# Shaping a minibinder against a SWIM-type domain-containing protein

## The target and its site

The target is a bacterial SWIM-type domain-containing protein, and the sequence shown may be just one domain of it.

Target sequence: MARITLFAQSDAEEPFEVVFTREDGKLTIRCNCPEGISDRICEHKTRLASNDYLMLANPGEMRELMEAHLWVIQSPVSDLLLRLFDLQRDDKQDDRLREKIEHEIALAMKEGSLIDSP

The binder is a minibinder of 87 residues.

Starting design: MTKEEMIKEAVKRFKEEAGEKAIDDIVKVLEKSLRDLPDGYSIQRVGFKQSRGILKIGRKKGFSTEEVIFILNIATLKVAELYNFLN

Modelled complex:
């Protein structure tokens, strides 16, 4: 098992904690924000998984961000994230499709998605 | 400083900081990322596409995971700096 913990920007007094876990060839991503505790997609998981440096609360974690992101782009969740980003750009009014893709992402992050071996 | 001048400076600094790893194909990926930002793409989408491109090229050239992480670190910072200038 490998684990990377990143701290995400927060409106709260303390940053939220996002944990990337690689176990048995599966990637899981968890966040302790209210949405993440409910096992829903949240902006903290989404933006850090997408290498969004501006979501990173601790700049000293830059190397860890890159490594966690490499796990994501080698997993099936990466295609779901790209579909979500493309949908957000092209048609923000298709709420049913967006919600379905967000649900699929949240499930993949919770239950684990397979990673291609290096 | 204009957007074009900032993009050129970011590419120049990337080449200086990444050294031998700034091969032409990787520089092209960074330059596309920097040009997509003013075109309205989100920083998440730009970063995701950039990282997939850099990883693909790095593996083809035989770069280690550590070398890919080194390159991604520098490229990510250049993209973030331009994003902050534009926003």
């Amino acid at each position: 098992m490998a684990r990377i913990t990143l701290f995400a920007q927060s409106d709260a007094e303390e940053p939220f904690e996002v944990v990337f876990t690689r176990e048995d060839g599966k990637l899981t991503i968890r966040c302790n924000c209210p949405e993440g505790i409910s096992d829903r997609i949240c902006e903290h998981k989404t933006r850090l998984a997408s290498n969004d440096y501006l979501m990173l609360a601790n700049p000293g974690e830059m190397r860890e961000l890159m490594e966690a992101h490499l796990w994501v782009i080698q997993s099936p969740v990466s295609d779901l994230l790209l579909r979500l980003f493309d949908l957000q750009r092209d048609d923000k009014q298709d709420d049913r499709l967006r919600e379905k893709i967000e649900h699929e992402i949240a499930l993949a992050m919770k239950e684990g998605s397979l990673i291609d071996s290096p | 400083m204009t957007k074009e001048e900032m993009i050129k400076e970011a590419v120049k600094r990337f080449k200086e900081e990444a050294g031998e790893k700034a091969i032409d194909d990787i520089v092209k990926v960074l330059e596309k990322s920097l040009r997509d930002l003013p075109d309205g793409y989100s920083i998440q989408r730009v970063g995701f596409k950039q990282s997939r491109g850099i990883l693909k090229i790095g593996r083809k050239k035989g770069f280690s995971t550590e070398e890919v992480i080194f390159i991604l670190n520098i490229a990510t910072l250049k993209v973030a700096e331009l994003y902050n200038f534009l926003n």

The site is mostly helical. It offers nonpolar side chains such as Tyr53, Met62, Met66, Leu70, Ile73, Leu82 and Phe85, along with polar and charged ones such as Asn51, Arg63, His69, Asp79 and Asp86. The binder meets it mainly through helices 3 and 4.

All structures and outcomes here are computed, with each effect read from a comparison of predicted interfaces and none measured. Every candidate is made from the running best and judged against it. Substitutions always refer to the binder.

## Candidate 1: D39Q and E66A

With D39Q and E66A, predicted binding is far weaker. In the starting design, the binder's Asp39, in helix 2, only grazes target Arg89, while its Glu66, in helix 4, forms a salt bridge with target Arg63. The candidate has no reliable placement on the target. Alanine cannot keep that bridge, a plausible cause, but the two substitutions cannot be separated.

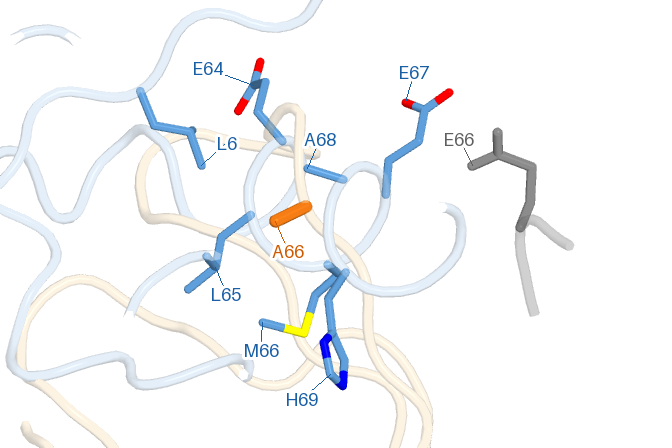
E66A laid onto the earlier design's pose near target Met66 and Glu67, with the old side chain gray, the new one orange and target residues blue. Only one of the repeated predictions is pictured each time, with dashes for its possible hydrogen bonds; the text goes by what most predictions agree on, which may be fewer bonds.

## Candidate 2: S51Y and Y83V

The pair S51Y and Y83V scores far below the running best. The binder's Ser51, in helix 3, hydrogen-bonds to target His69, and its Tyr83, in helix 4, rests against target Leu54. The new complex is too uncertain to read. Tyrosine may be too bulky for the serine's place, valine may fall short of the leucine, or both.

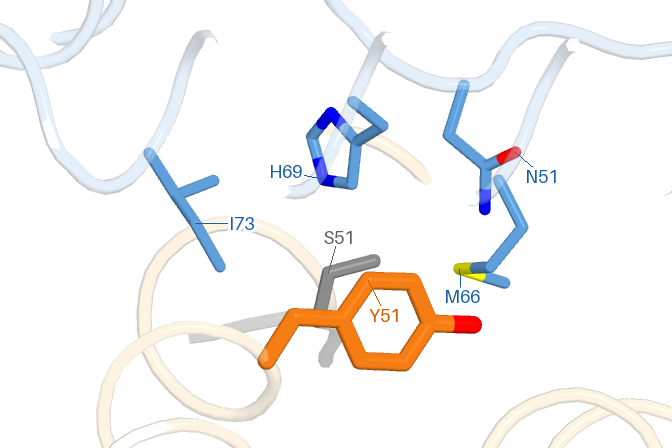
S51Y with target Asn51, Met66, His69 and Ile73.

## Candidate 3: E66L and L77F

Together, E66L and L77F are predicted to destabilize the complex severely. Leucine removes the charge that pairs with target Arg63, and phenylalanine enlarges a helix 4 side chain lying against target Tyr53 and Met62. No dependable binding mode emerges. This is another setback involving binder Glu66, though again a second substitution could be responsible.

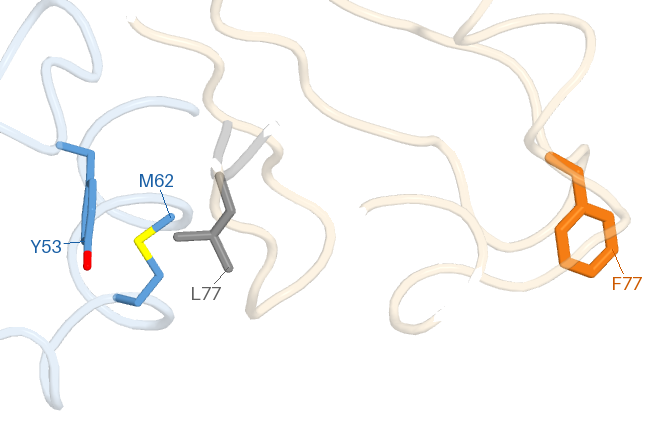
L77F laid onto the earlier design's pose, with target Tyr53 and Met62.

## Candidate 4: I69V

I69V ranks far worse. The binder's Ile69, in helix 4, nestles among target Arg63, Met66, Glu67 and Leu70. Valine is only one carbon smaller, yet the prediction no longer settles on a pose. With no new contacts to inspect, we can only infer that this patch needs the full reach of isoleucine.

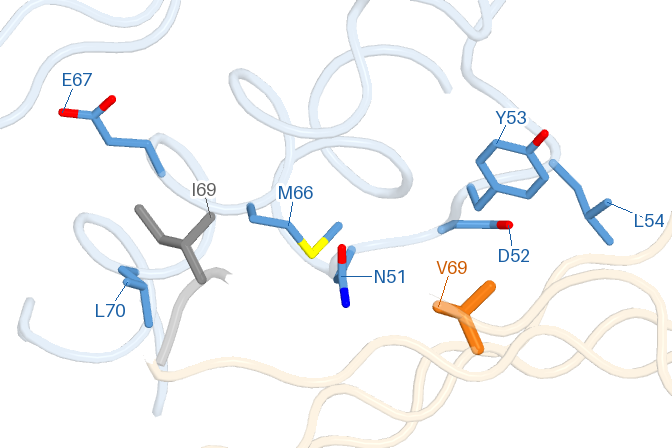
I69V laid onto the earlier design's pose, with target residues including Met66, Glu67 and Leu70.

## Candidate 5: Q44Y and S51N

Combining Q44Y with S51N is predicted to be highly damaging. The binder's Gln44, in helix 3, hydrogen-bonds to target Asp52 and also touches Arg47, Ser50 and Phe85. Both replacements are larger than the originals and could disturb closely fitted polar contacts, including the serine's bond to target His69. The placement is unreliable, and neither can be singled out.

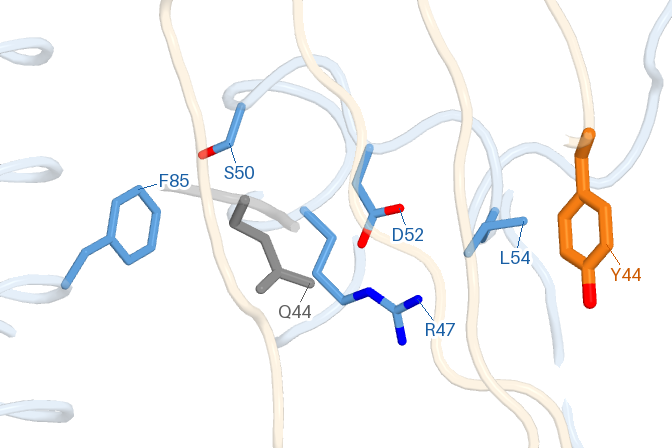
Q44Y laid onto the earlier design's pose, with target Arg47, Ser50, Asp52 and Phe85.

## Candidate 6: N73E

N73E makes predicted binding stronger. The binder's Asn73, in helix 4, touches only target Met62. Glutamate keeps that contact, extends to target Arg63 and Met66, and hydrogen-bonds to the backbone of Arg63. Its extra methylene probably helps it lie along the methionines while its tip reaches a polar partner. N73E is carried forward into the new running best.

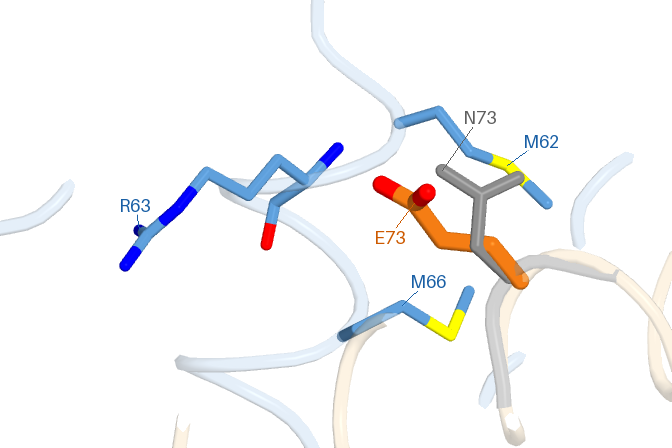
N73E with target Met62, Arg63 and Met66.

## Candidate 7: R45M

R45M scores far below the new running best. The binder's Arg45, in helix 3, lies against target Phe85 and forms a salt bridge with Asp86. Methionine offers a long, flexible chain without the charge, and the candidate cannot be positioned with confidence. The lost bridge is the likely reason.

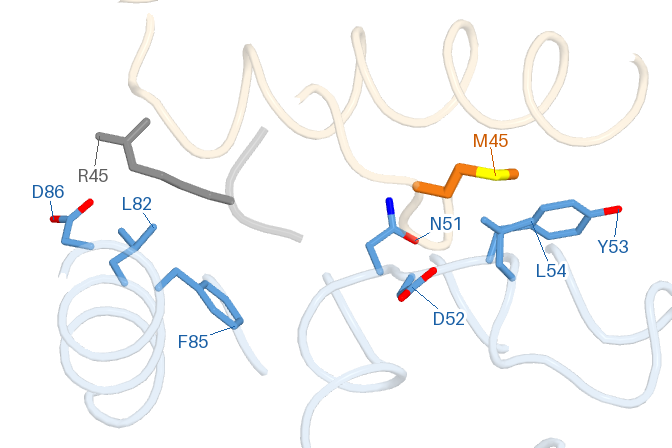
R45M laid onto the earlier design's pose, with target residues including Leu82, Phe85 and Asp86.

## Candidate 8: L77V

L77V is predicted to be tolerated, with no real change in rank. The binder's Leu77 contacts target Tyr53 and Met62, whereas valine merely brushes Met62. Neighboring binder Thr76 picks up a contact with target Tyr53, which may compensate. The running best keeps leucine.

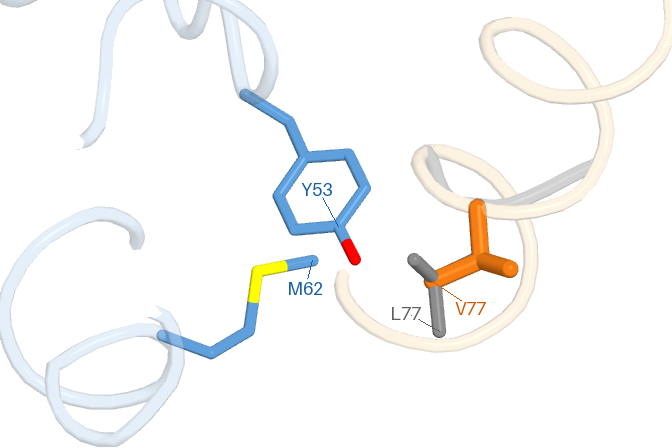
L77V with target Tyr53 and Met62.

## Candidate 9: R45K

With R45K, predicted binding is about the same. Lysine preserves the salt bridge to target Asp86 and leans on Leu82 in place of Phe85, while a few other contacts shift. Set beside R45M, this suggests that the positive charge matters more than the exact shape of the side chain. Arginine stays.

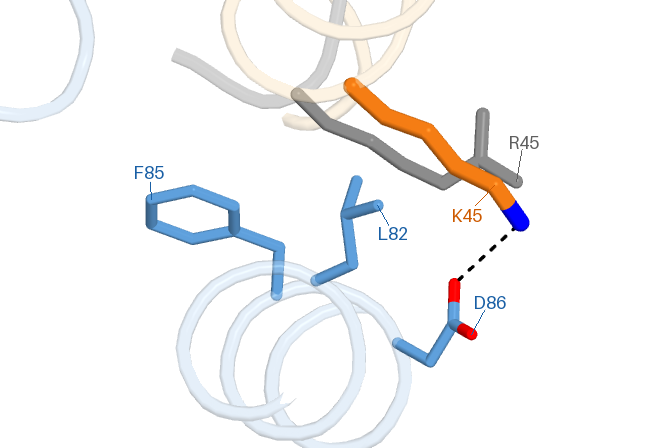
R45K with target Leu82, Phe85 and Asp86.

## Candidate 10: T76F

T76F is predicted to destabilize the complex greatly. The binder's Thr76, in helix 4, hydrogen-bonds to target Asn51 and sits against Met62 and Met66. Phenylalanine touches target Asn51 and Tyr53 but loses the hydrogen bond and both methionines.

Along the same helix, binder Val68, Leu77 and Tyr83 lose their contacts with target Leu70, Met62 and Leu54, respectively. The ring seems too large to let the helix seat properly.

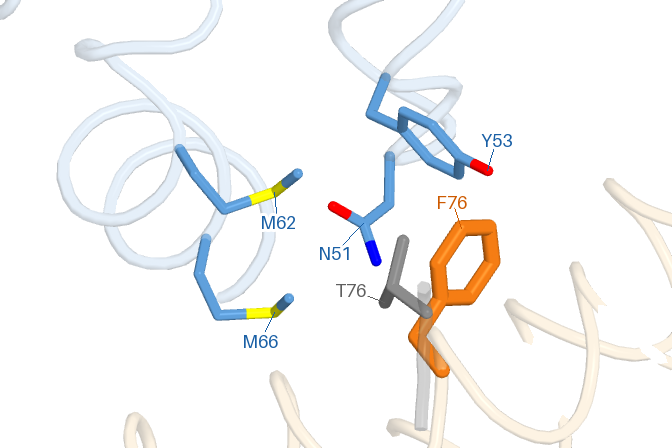
T76F with target Asn51, Tyr53, Met62 and Met66.

## Candidate 11: L72A

L72A ranks far worse than the running best. The binder's Leu72, in helix 4, spans target Met66 and Leu70, but alanine reaches only Met66. Binder Thr76 also parts from target Met66, and binder Leu77 from target Tyr53. Trimming this side chain probably leaves a hydrophobic gap and loosens the packing around it.

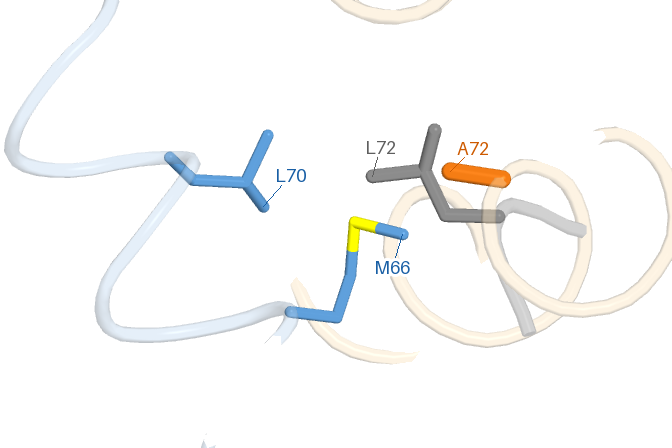
L72A with target Met66 and Leu70.

## Candidate 12: L55F

L55F scores level with the running best. At this helix 3 position, leucine and phenylalanine both contact target Leu70, Ile73 and Gln74, so there appears to be room for a ring. It brings no new partners, however, and binder Arg59 loses its hydrogen bond to target Gln74. Leucine is retained.

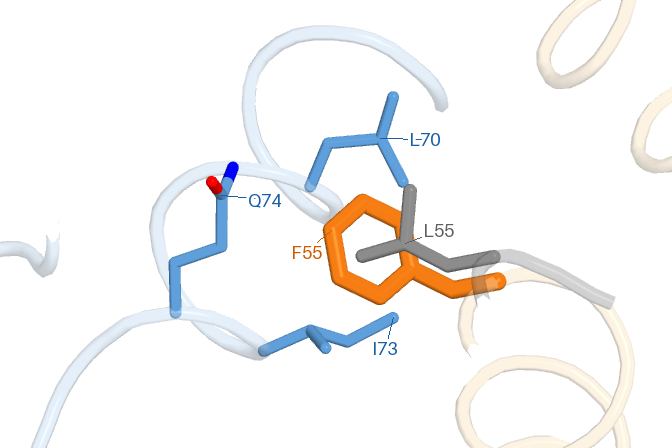
L55F with target Leu70, Ile73 and Gln74.

## Candidate 13: R52K

R52K leaves predicted binding essentially unchanged. The binder's Arg52, in helix 3, lies across target Ile73 and Leu82 and forms a salt bridge with Asp79. Lysine keeps the nonpolar contacts without the bridge, and binder Lys49 gains a contact with target Leu82. This bridge therefore looks dispensable, although the substitution is not adopted.

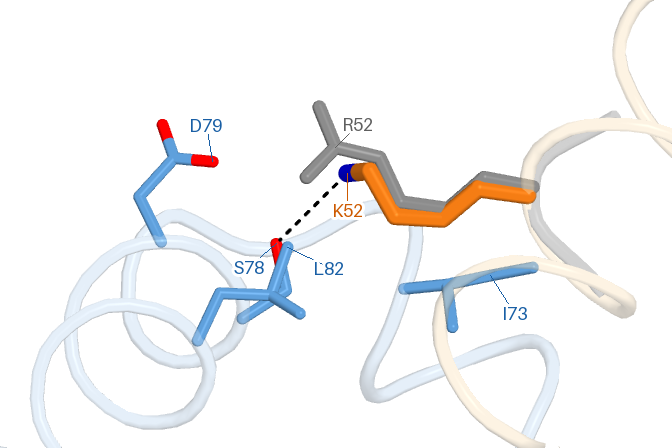
R52K with target Ile73, Ser78, Asp79 and Leu82.

## Candidate 14: I23T and F48V

I23T with F48V is predicted to be advantageous. Binder position 23 lies in a loop and has no consistent target contact before or after. The binder's Phe48, in helix 3, touches target Ser50, His69, Val72, Ile73, Ser78, Leu81 and Leu82, of which valine keeps only Ser50 and Leu82.

Binder Lys49 now reaches target Leu82 and binder Ser51 reaches target Ile73, while helix 4 gives up a little packing. The contacts do not readily explain the gain. A smaller side chain may let helix 3 settle better, but the loop substitution could also contribute. Both are carried forward into the new running best.

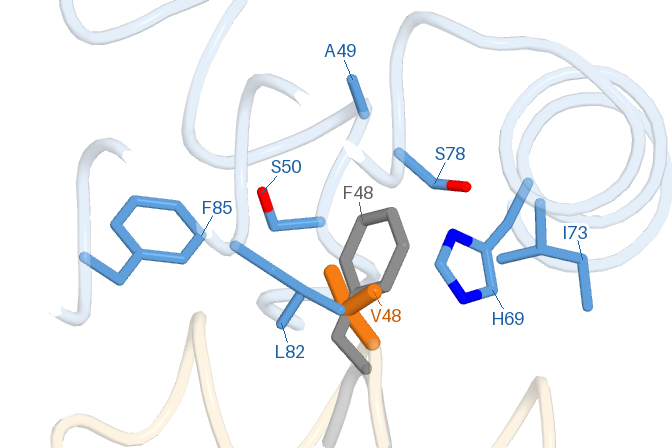
F48V with target residues including Ser50, His69, Ile73 and Leu82.

## Candidate 15: G47A and E73M

G47A plus E73M ranks about the same as the running best. The binder's Gly47, in helix 3, skims target Ser50, Asn51 and His69, and alanine makes a firmer contact with Asn51. Binder Glu73 now touches target Met62 and Met66; methionine keeps both and adds Arg63. Length may thus count for more than charge at position 73, though the paired substitutions could offset each other. Neither is kept.

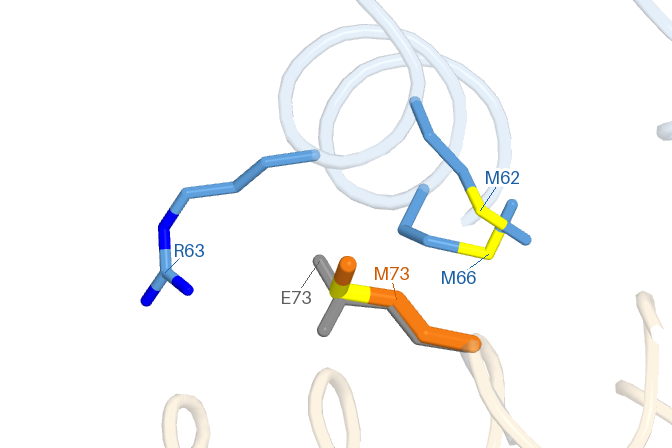
E73M with target Met62, Arg63 and Met66.

## Candidate 16: R52A and A80I

R52A and A80I together are predicted to be tolerated, without a gain. Alanine at binder position 52 keeps target Ile73 but gives up Leu82 and the bridge to Asp79. In helix 4, isoleucine at position 80 adds target Leu54 to the existing Tyr53 contact. Elsewhere, the binder gains packing on target Leu70 and Glu67 and loses some on Ile73 and Met66. These effects may cancel, and the running best stands.

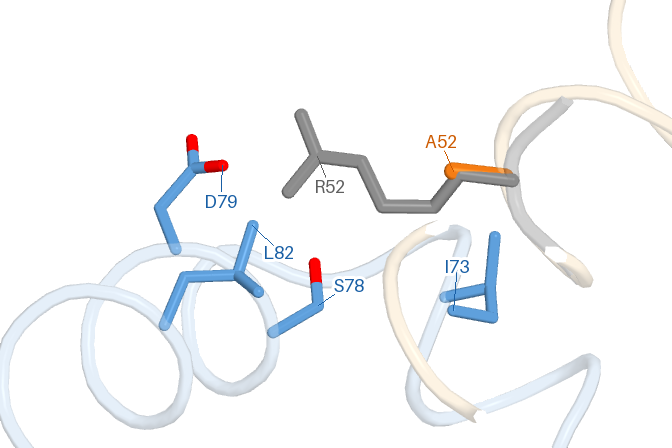
R52A with target Ile73, Ser78, Asp79 and Leu82.

## The final design

The overall best is candidate 14, which carries I23T, F48V and N73E. It ranks far better than the starting design, and its interface is predicted with confidence.

Final design: MTKEEMIKEAVKRFKEEAGEKATDDIVKVLEKSLRDLPDGYSIQRVGVKQSRGILKIGRKKGFSTEEVIFILEIATLKVAELYNFLN

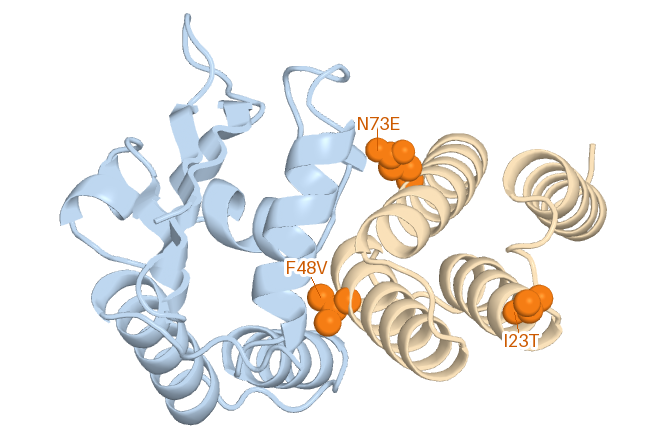
The whole final complex, with the target pale blue, the binder pale orange and the side chains that differ from the start as orange spheres.

## What this target wants from a binder

The predictions favor close nonpolar packing from helix 4 onto target Met62, Met66 and Leu70. Binder Ile69 and Leu72 carry this contact, and shrinking either is costly. Position 76 suits a small polar side chain such as threonine, which can hydrogen-bond to target Asn51. Position 73 favors a side chain long enough to reach both methionines, with glutamate the best-supported choice.

On helix 3, the predictions favor a positive charge at binder position 45, either arginine or lysine, facing target Asp86. Valine at position 48 is favored in combination with Thr23. Binder positions 52, 55 and 77 are more forgiving, and 47 and 80 accept somewhat larger side chains in the pairs tried.

The changes to avoid are an uncharged side chain at binder position 45, shorter ones at 69 or 72, and a bulky ring at 76. It is also prudent to keep the binder's Gln44, Ser51 and Glu66, which pair with target Asp52, His69 and Arg63, although the evidence for them comes only from double substitutions.